The target is S-adenosylmethionine decarboxylase proenzyme from Myxococcota.

Target sequence: MESLGRHLLVEYHGCNAEVLNDLVRIEALMRLAAQQARATIVASVFHPFTPQGVSGVVVVEESHLSIHTWPETGYAAVDFYTCGECMPERAYETLKEGLEAERSEVMVVHRGTYPPSPSLKVLTHYSEESTHNMSEDNTAVGGESSS

Starting minibinder sequence: GAYLSAEAKEAIAAAIRAELGPDVEYEIQDPYGEDGPAWIIVDLTGAKSRKEVRRLYFRVERAIRKVLRRFGVDPKKADLFAEVN

Folding the sequences together gives this model.
Amino acid sequence: MESLGRHLLVEYHGCNAEVLNDLVRIEALMRLAAQQARATIVASVFHPFTPQGVSGVVVVEESHLSIHTWPETGYAAVDFYTCGECMPERAYETLKEGLEAERSEVMVVHRGTYPPSPSLKVLTHYSEESTHNMSEDNTAVGGESSS
Amino acid sequence: GAYLSAEAKEAIAAAIRAELGPDVEYEIQDPYGEDGPAWIIVDLTGAKSRKEVRRLYFRVERAIRKVLRRFGVDPKKADLFAEVN
């Protein structure tokens, strides 16, 4: 299967709320993530919200990266759409570390497939911290395959 | 790929088949760069719910981590992905 690009849709959970509400730091992290993905930055726009939260986009020659944060729940929604020889998995790891995410989920969607596919192919990846007692509820064993 | 030996890849494939059955489709990609992880992709498009996908995913991941330890491979150097619909 050949495609024009890979689109990573990322859920970051348990993030540092102070970082998620820090406009300057979020912009710096997103630009660093673009660089780590070997993308070429064209422009970026970041906007703070009341009472809290940040949205932003980094436009790259190879497509874009975007983020929206919810400091109140420690959550960030991120997408990395890159084409060519970019390494969007590096952007994912850069943000995971910089946001101090305790748990994350990644969906990878191949965009612009050739020949055209009748449906999108989606890959999913889960990442959790080793401290299961902090990240699981009392029903997790019945609903999850881990520990 | 030089990152995962042919023997390690075969052991990973065997672990995947042991958990998901002999007909499961999978792919083991070498790291794209020097420092990136290898990608291990398993086909879970037959799973009937997101809950089942997550359950199967962690079961397979656990089996793969055992293989990686046996071959002295840092588990952070391989990421498991599940194809879903």

All structures and binding outcomes here are computed predictions, not measurements.

## Round 1

Is the binder variant with R59G and F81M worth pursuing?

Result: No, it is predicted to bind worse. In the binder's third strand, F81 rests against target V108, L123 and H125, while R59 in its second helix has no steady partner. The variant cannot be placed reliably on the target. Losing the aromatic ring may matter, but glycine could also loosen the helix.

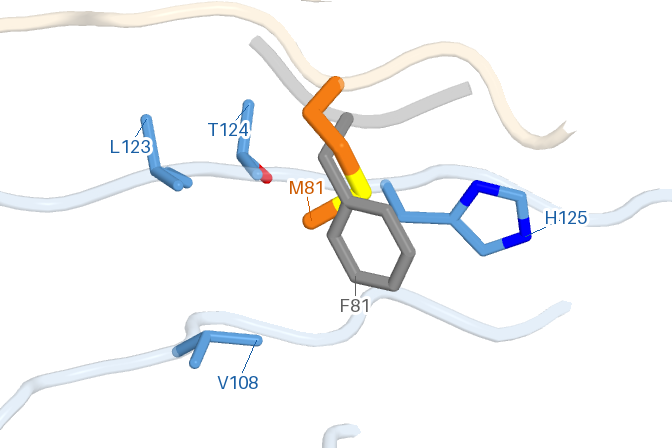
F81M is shown with the old side chain gray, the new one orange, and target V108, L123, T124 and H125 blue. Each close-up shows one of several predicted models, with close polar atoms joined by dashes; the discussion ignores those that don't recur across predictions.

## Round 2

Is the variant with Y57M and V84I a stronger binder than the starting design?

Result: No, it is modelled as weaker. The binder's helical Y57 hydrogen-bonds to target H125 and the Y126 backbone, and its V84 pairs backbones with target V122. Methionine lacks tyrosine's hydroxyl, but with no dependable bound structure, neither mutation can be singled out.

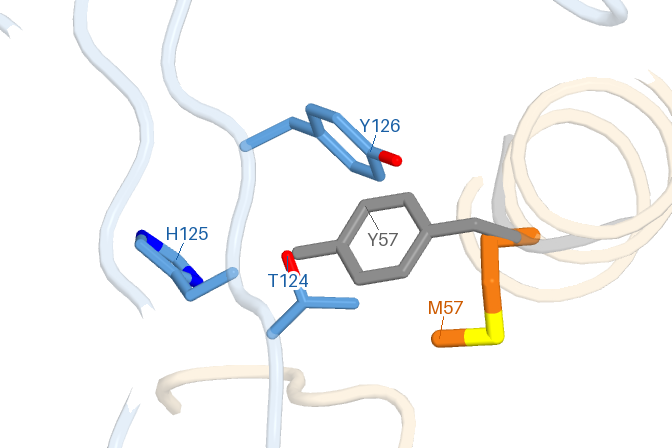
Y57M is overlaid on the earlier pose beside target T124, H125 and Y126.

## Round 3

Do K51T and R54G hurt binding?

Result: Yes, predicted binding suffers. Both sit in the binder's second helix, where K51 has no steady contact but R54 lies against target Y126 and forms a salt bridge with E128. Glycine can replace neither side-chain interaction, a plausible cost, though the variant's placement is uncertain.

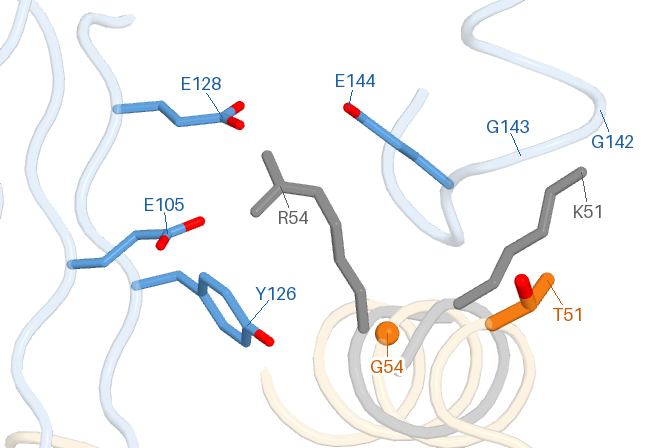
K51T and R54G are overlaid on the earlier pose near target E105, Y126 and E128.

## Round 4

Do G33N and G36E reduce how well the binder holds on?

Result: No, the predicted hold is about the same, and the starting design stays. In a binder loop, N33 only grazes target M87 and R90, as glycine does, while E36 reaches target M87. The binder shifts and its N85 gains hydrogen bonds to the target backbone, without evident benefit.

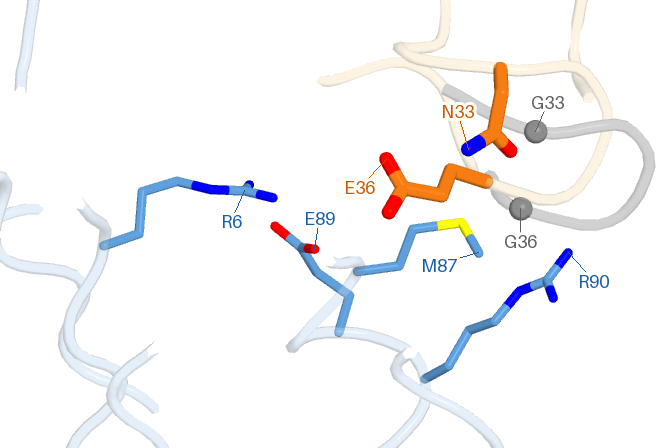
G33N and G36E appear with target R6, M87, E89 and R90.

## Round 5

Is F58S with D79L a neutral change for binding?

Result: No, it is predicted to be beneficial, and both mutations are kept. The binder's third-strand D79 sits near the like-charged target E93, whereas leucine nestles against target E93, K96 and H125. Trading repulsion for packing may be the advantage. The binder shifts, and its position 58 loses contact with target Y126 and S145.

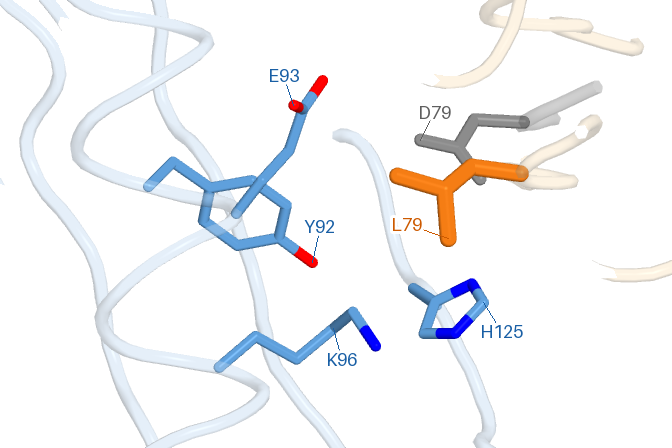
D79L is shown among target Y92, E93, K96 and H125.

## Round 6

Suppose S58F is introduced into the best design so far. What happens to binding?

Result: Little change is predicted, so the binder keeps S58. The restored helix ring touches target Y126 and E128, where serine has no steady contact. Because this variant differs from the start only by D79L, it points to leucine as the source of the previous gain.

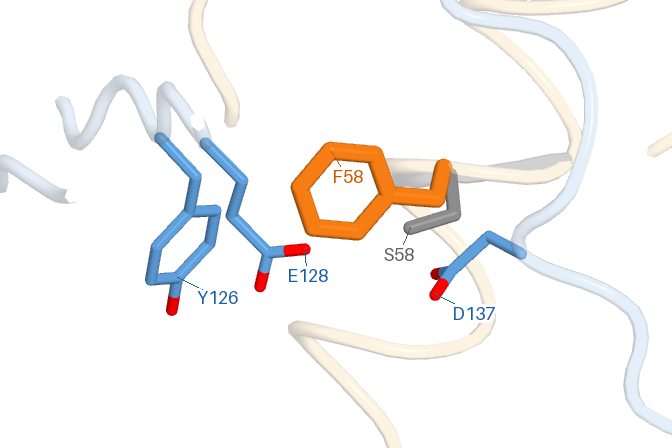
S58F appears near target Y126, E128 and D137, with the old binder overlaid on the new pose.

## Round 7

Is the variant with A82P and E83W worth pursuing?

Result: No, it is predicted to bind far worse. Binder A82 pairs backbones with target T124, and binder E83 touches target K121 and L123. No trustworthy complex emerges for the variant. Proline lacks a backbone amide hydrogen and probably disrupts strand pairing, though the bulky tryptophan may contribute.

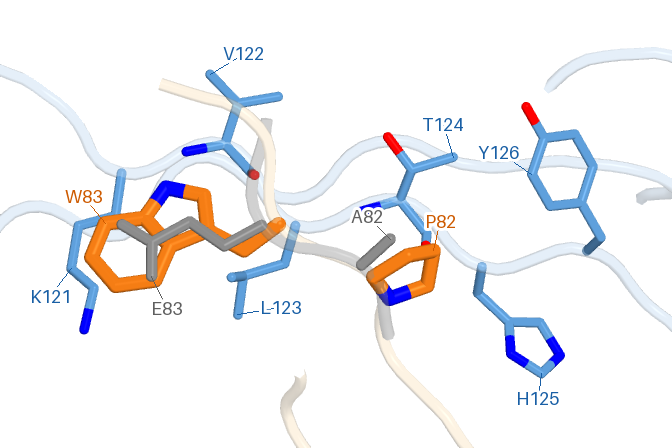
A82P and E83W are overlaid on the earlier pose along target K121 to Y126.

## Round 8

Is the variant with Y32T, P37L and R50P stronger than the best design so far?

Result: No, its computed binding is weaker. In the binder's loop, Y32 covers target M87, E89 and R90, but threonine reaches only M87. Binder position 37 touches target E93 either way. R50P removes a like charge near target R103, yet lost loop packing or helix strain from proline may outweigh that relief.

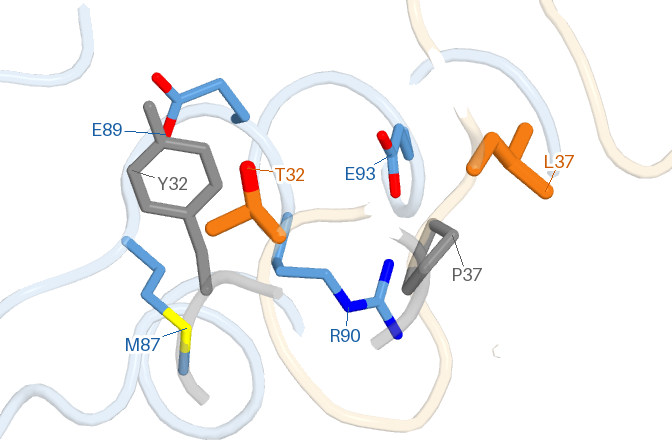
Y32T and P37L appear with target M87, E89, R90 and E93.

## Round 9

Do Y32R, R65E and F81D hurt binding?

Result: Yes, predicted binding falls sharply. The binder gives up the Y32 ring beside target M87, the R65 salt bridge to target E128, and the F81 ring against target Y92 and L123 to H125. Burying aspartate is probably costly, but the mutations come together and yield no reliable structure.

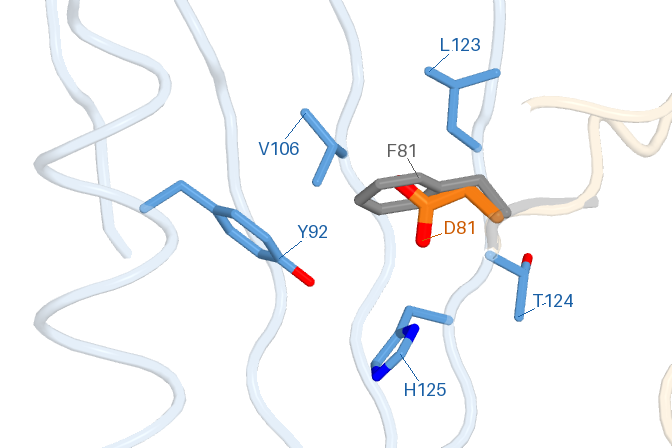
F81D is overlaid on the earlier pose near target Y92, V106, L123 and H125.

## Round 10

Do G33E, R50Y and F81H reduce the binder's hold?

Result: Yes, the predicted hold is greatly reduced. Beforehand, binder G33 skims target M87 and R90, and binder R50 lies near target R103. The variant's contacts are uncertain. Histidine may be too polar for the surface around target L123, although its effect is not isolated.

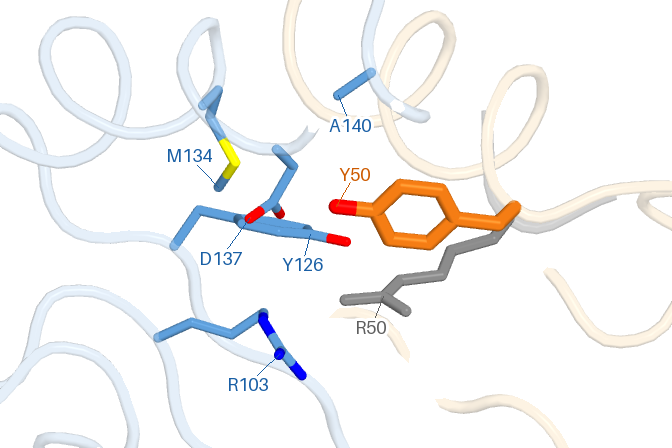
R50Y is overlaid on the earlier pose near target R103, Y126 and M134.

## Round 11

Is E61K with A82G a neutral change for binding?

Result: No, modelled binding improves, and both mutations carry forward. The binder's helical E61 merely brushes target Y126 and E128, while lysine hydrogen-bonds to the target backbone at Y126 and S127. A positive charge may suit this acidic stretch. However, binder G82 retains the backbone bond to target T124 as the pose shifts, and could share the credit.

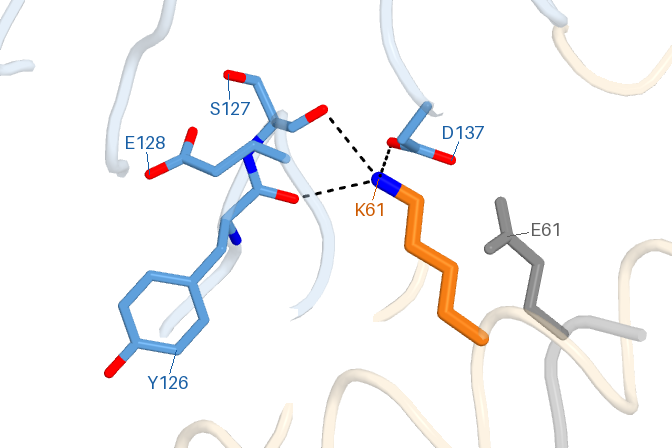
E61K is shown with target Y126, S127, E128 and D137.

## Round 12

Suppose F81L is introduced. What happens to binding?

Result: It is predicted to weaken greatly. Leucine still touches target L123 and H125 but loses V108, and the binder shifts. This lone mutation suggests that hydrophobicity is not enough, and that the site needs the reach or flat shape of phenylalanine.

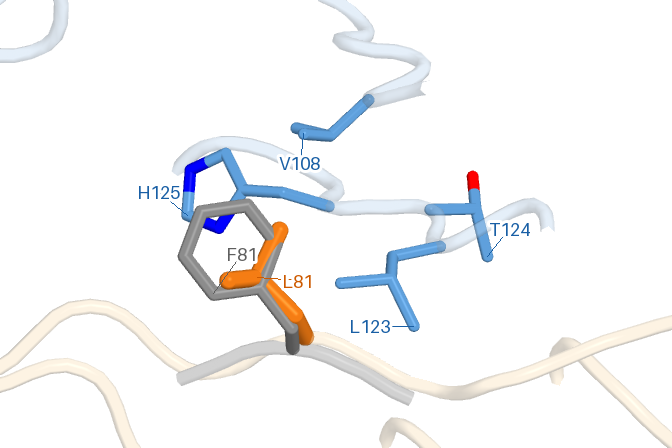
F81L appears beside target V108, L123, T124 and H125.

## Round 13

Is the variant with S58D and F81T worth pursuing?

Result: No, it is expected to bind far worse. No credible bound arrangement is found. Threonine is probably too small to span target V108, L123 and H125, while aspartate replaces an unengaged serine with a negative charge that may be repelled by target E128.

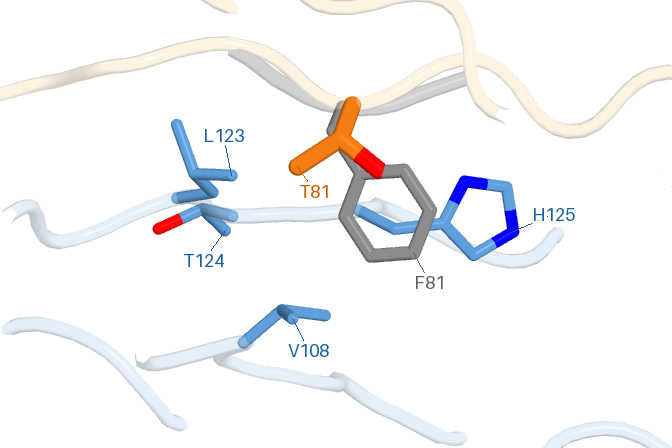
F81T is shown with target V108, L123, T124 and H125.

## Round 14

Is the S58F variant a stronger binder than the best design so far?

Result: Yes, it is predicted to be stronger, and the mutation is kept. Unlike serine, the ring lies against target Y126, E128 and E129, and binder R54 gains a hydrogen bond to the target E128 backbone. The same mutation is neutral in round 6, so the shift accompanying E61K and A82G may give the ring a better seat.

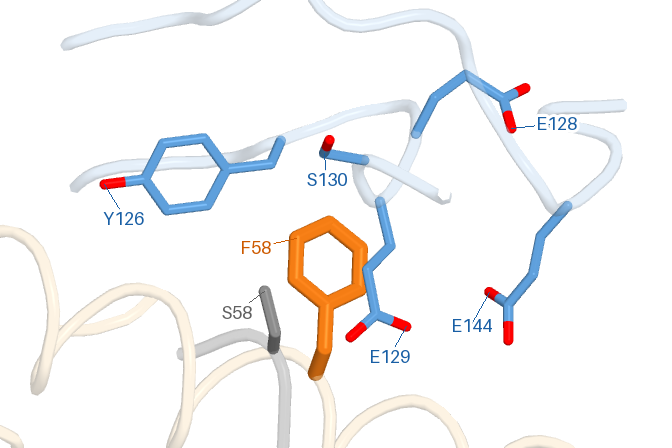
S58F appears with target Y126, E128, E129 and S130.

## Round 15

Do L79D and E83D hurt binding?

Result: Yes, the predicted loss is large. In the binder's third strand, L79 contacts target E89 and H125, and E83 contacts target L123. The variant has no well-defined placement. Returning an acid to position 79 plausibly revives repulsion, and the shorter D83 may lose packing.

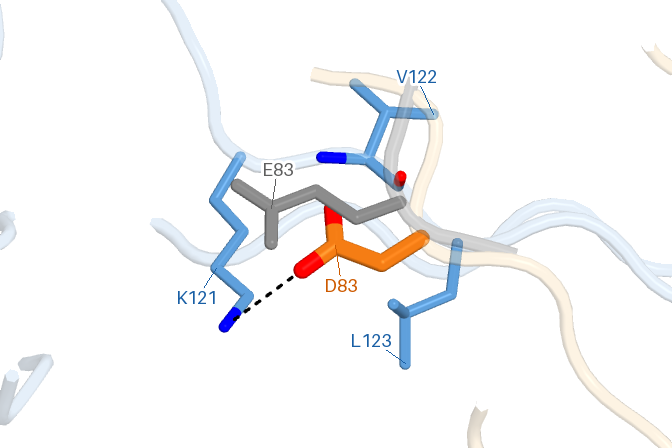
E83D is shown beside target K121, V122 and L123.

## Round 16

Do L80M and E83R reduce the binder's hold?

Result: Yes, the modelled hold is reduced. Binder M80 preserves a backbone hydrogen bond to target H125, and binder R83 touches target K121 as well as L123. Packing also grows elsewhere, so the contacts do not readily explain the loss, though arginine beside lysine may be unfavorable.

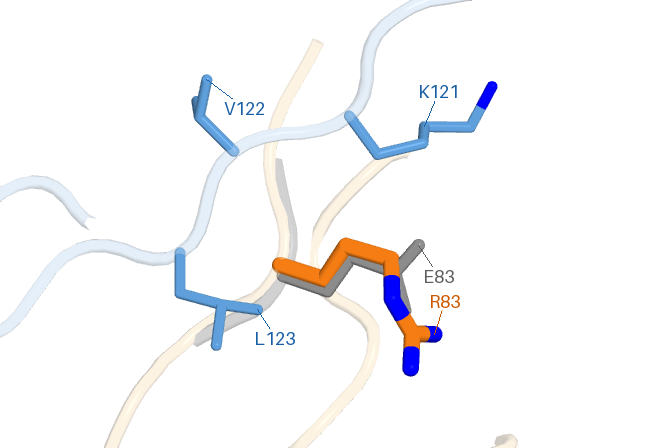
E83R appears with target K121, V122 and L123.

## Round 17

Are D35S, P37L and E83V together neutral for binding?

Result: No, they are predicted to help, and all are kept. In the binder's loop, S35 remains peripheral, while L37 retains contact with target E89, adds a backbone hydrogen bond to it, and reaches target E93. Binder V83 exchanges target L123 for K121, and binder F81 gains target V106 and T124. Valine's preference for strands may help, but no mutation is tested alone.

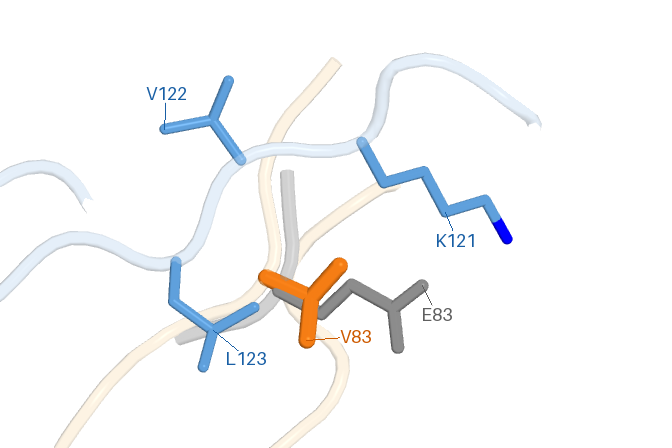
E83V is shown alongside target K121, V122 and L123.

## What this target wants

The round 17 design is the overall best, with far better predicted binding than the start. It carries D35S, P37L, E61K, D79L, A82G and E83V, with F58 restored.

Final sequence: GAYLSAEAKEAIAAAIRAELGPDVEYEIQDPYGESGLAWIIVDLTGAKSRKEVRRLYFRVKRAIRKVLRRFGVDPKKALLFGVVN

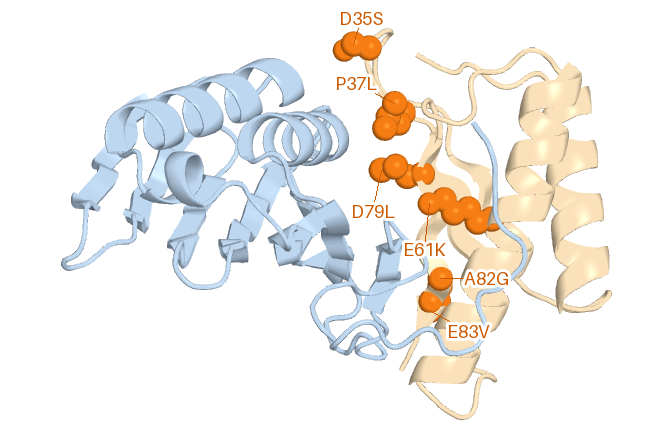
The final complex shows the target in pale blue and the binder in pale orange, with side chains changed from the start as orange spheres.

The predictions favor a binder strand whose backbone at positions 80, 82 and 84 hydrogen-bonds to target H125, T124 and V122. That strand does best with phenylalanine at 81, covering target V106, V108, L123 and H125, and leucine at 79 near the target's acidic helix. Glycine at 82 and valine at 83 fit, though each is supported only in combination.

On the binder's second helix, the predictions favor aromatic Y57 and F58 around target Y126, with positive R54 and K61 bonding to the nearby target backbone. Binder Y32, L37 and W39 extend the packing around target M87 and E89.

The predictions argue against replacing binder F81 or placing an acid at 79. Less certainly, since the evidence comes from combined mutations, they disfavor proline in the pairing strand, tryptophan, aspartate or arginine at 83, and the loss of Y32, R54 or Y57.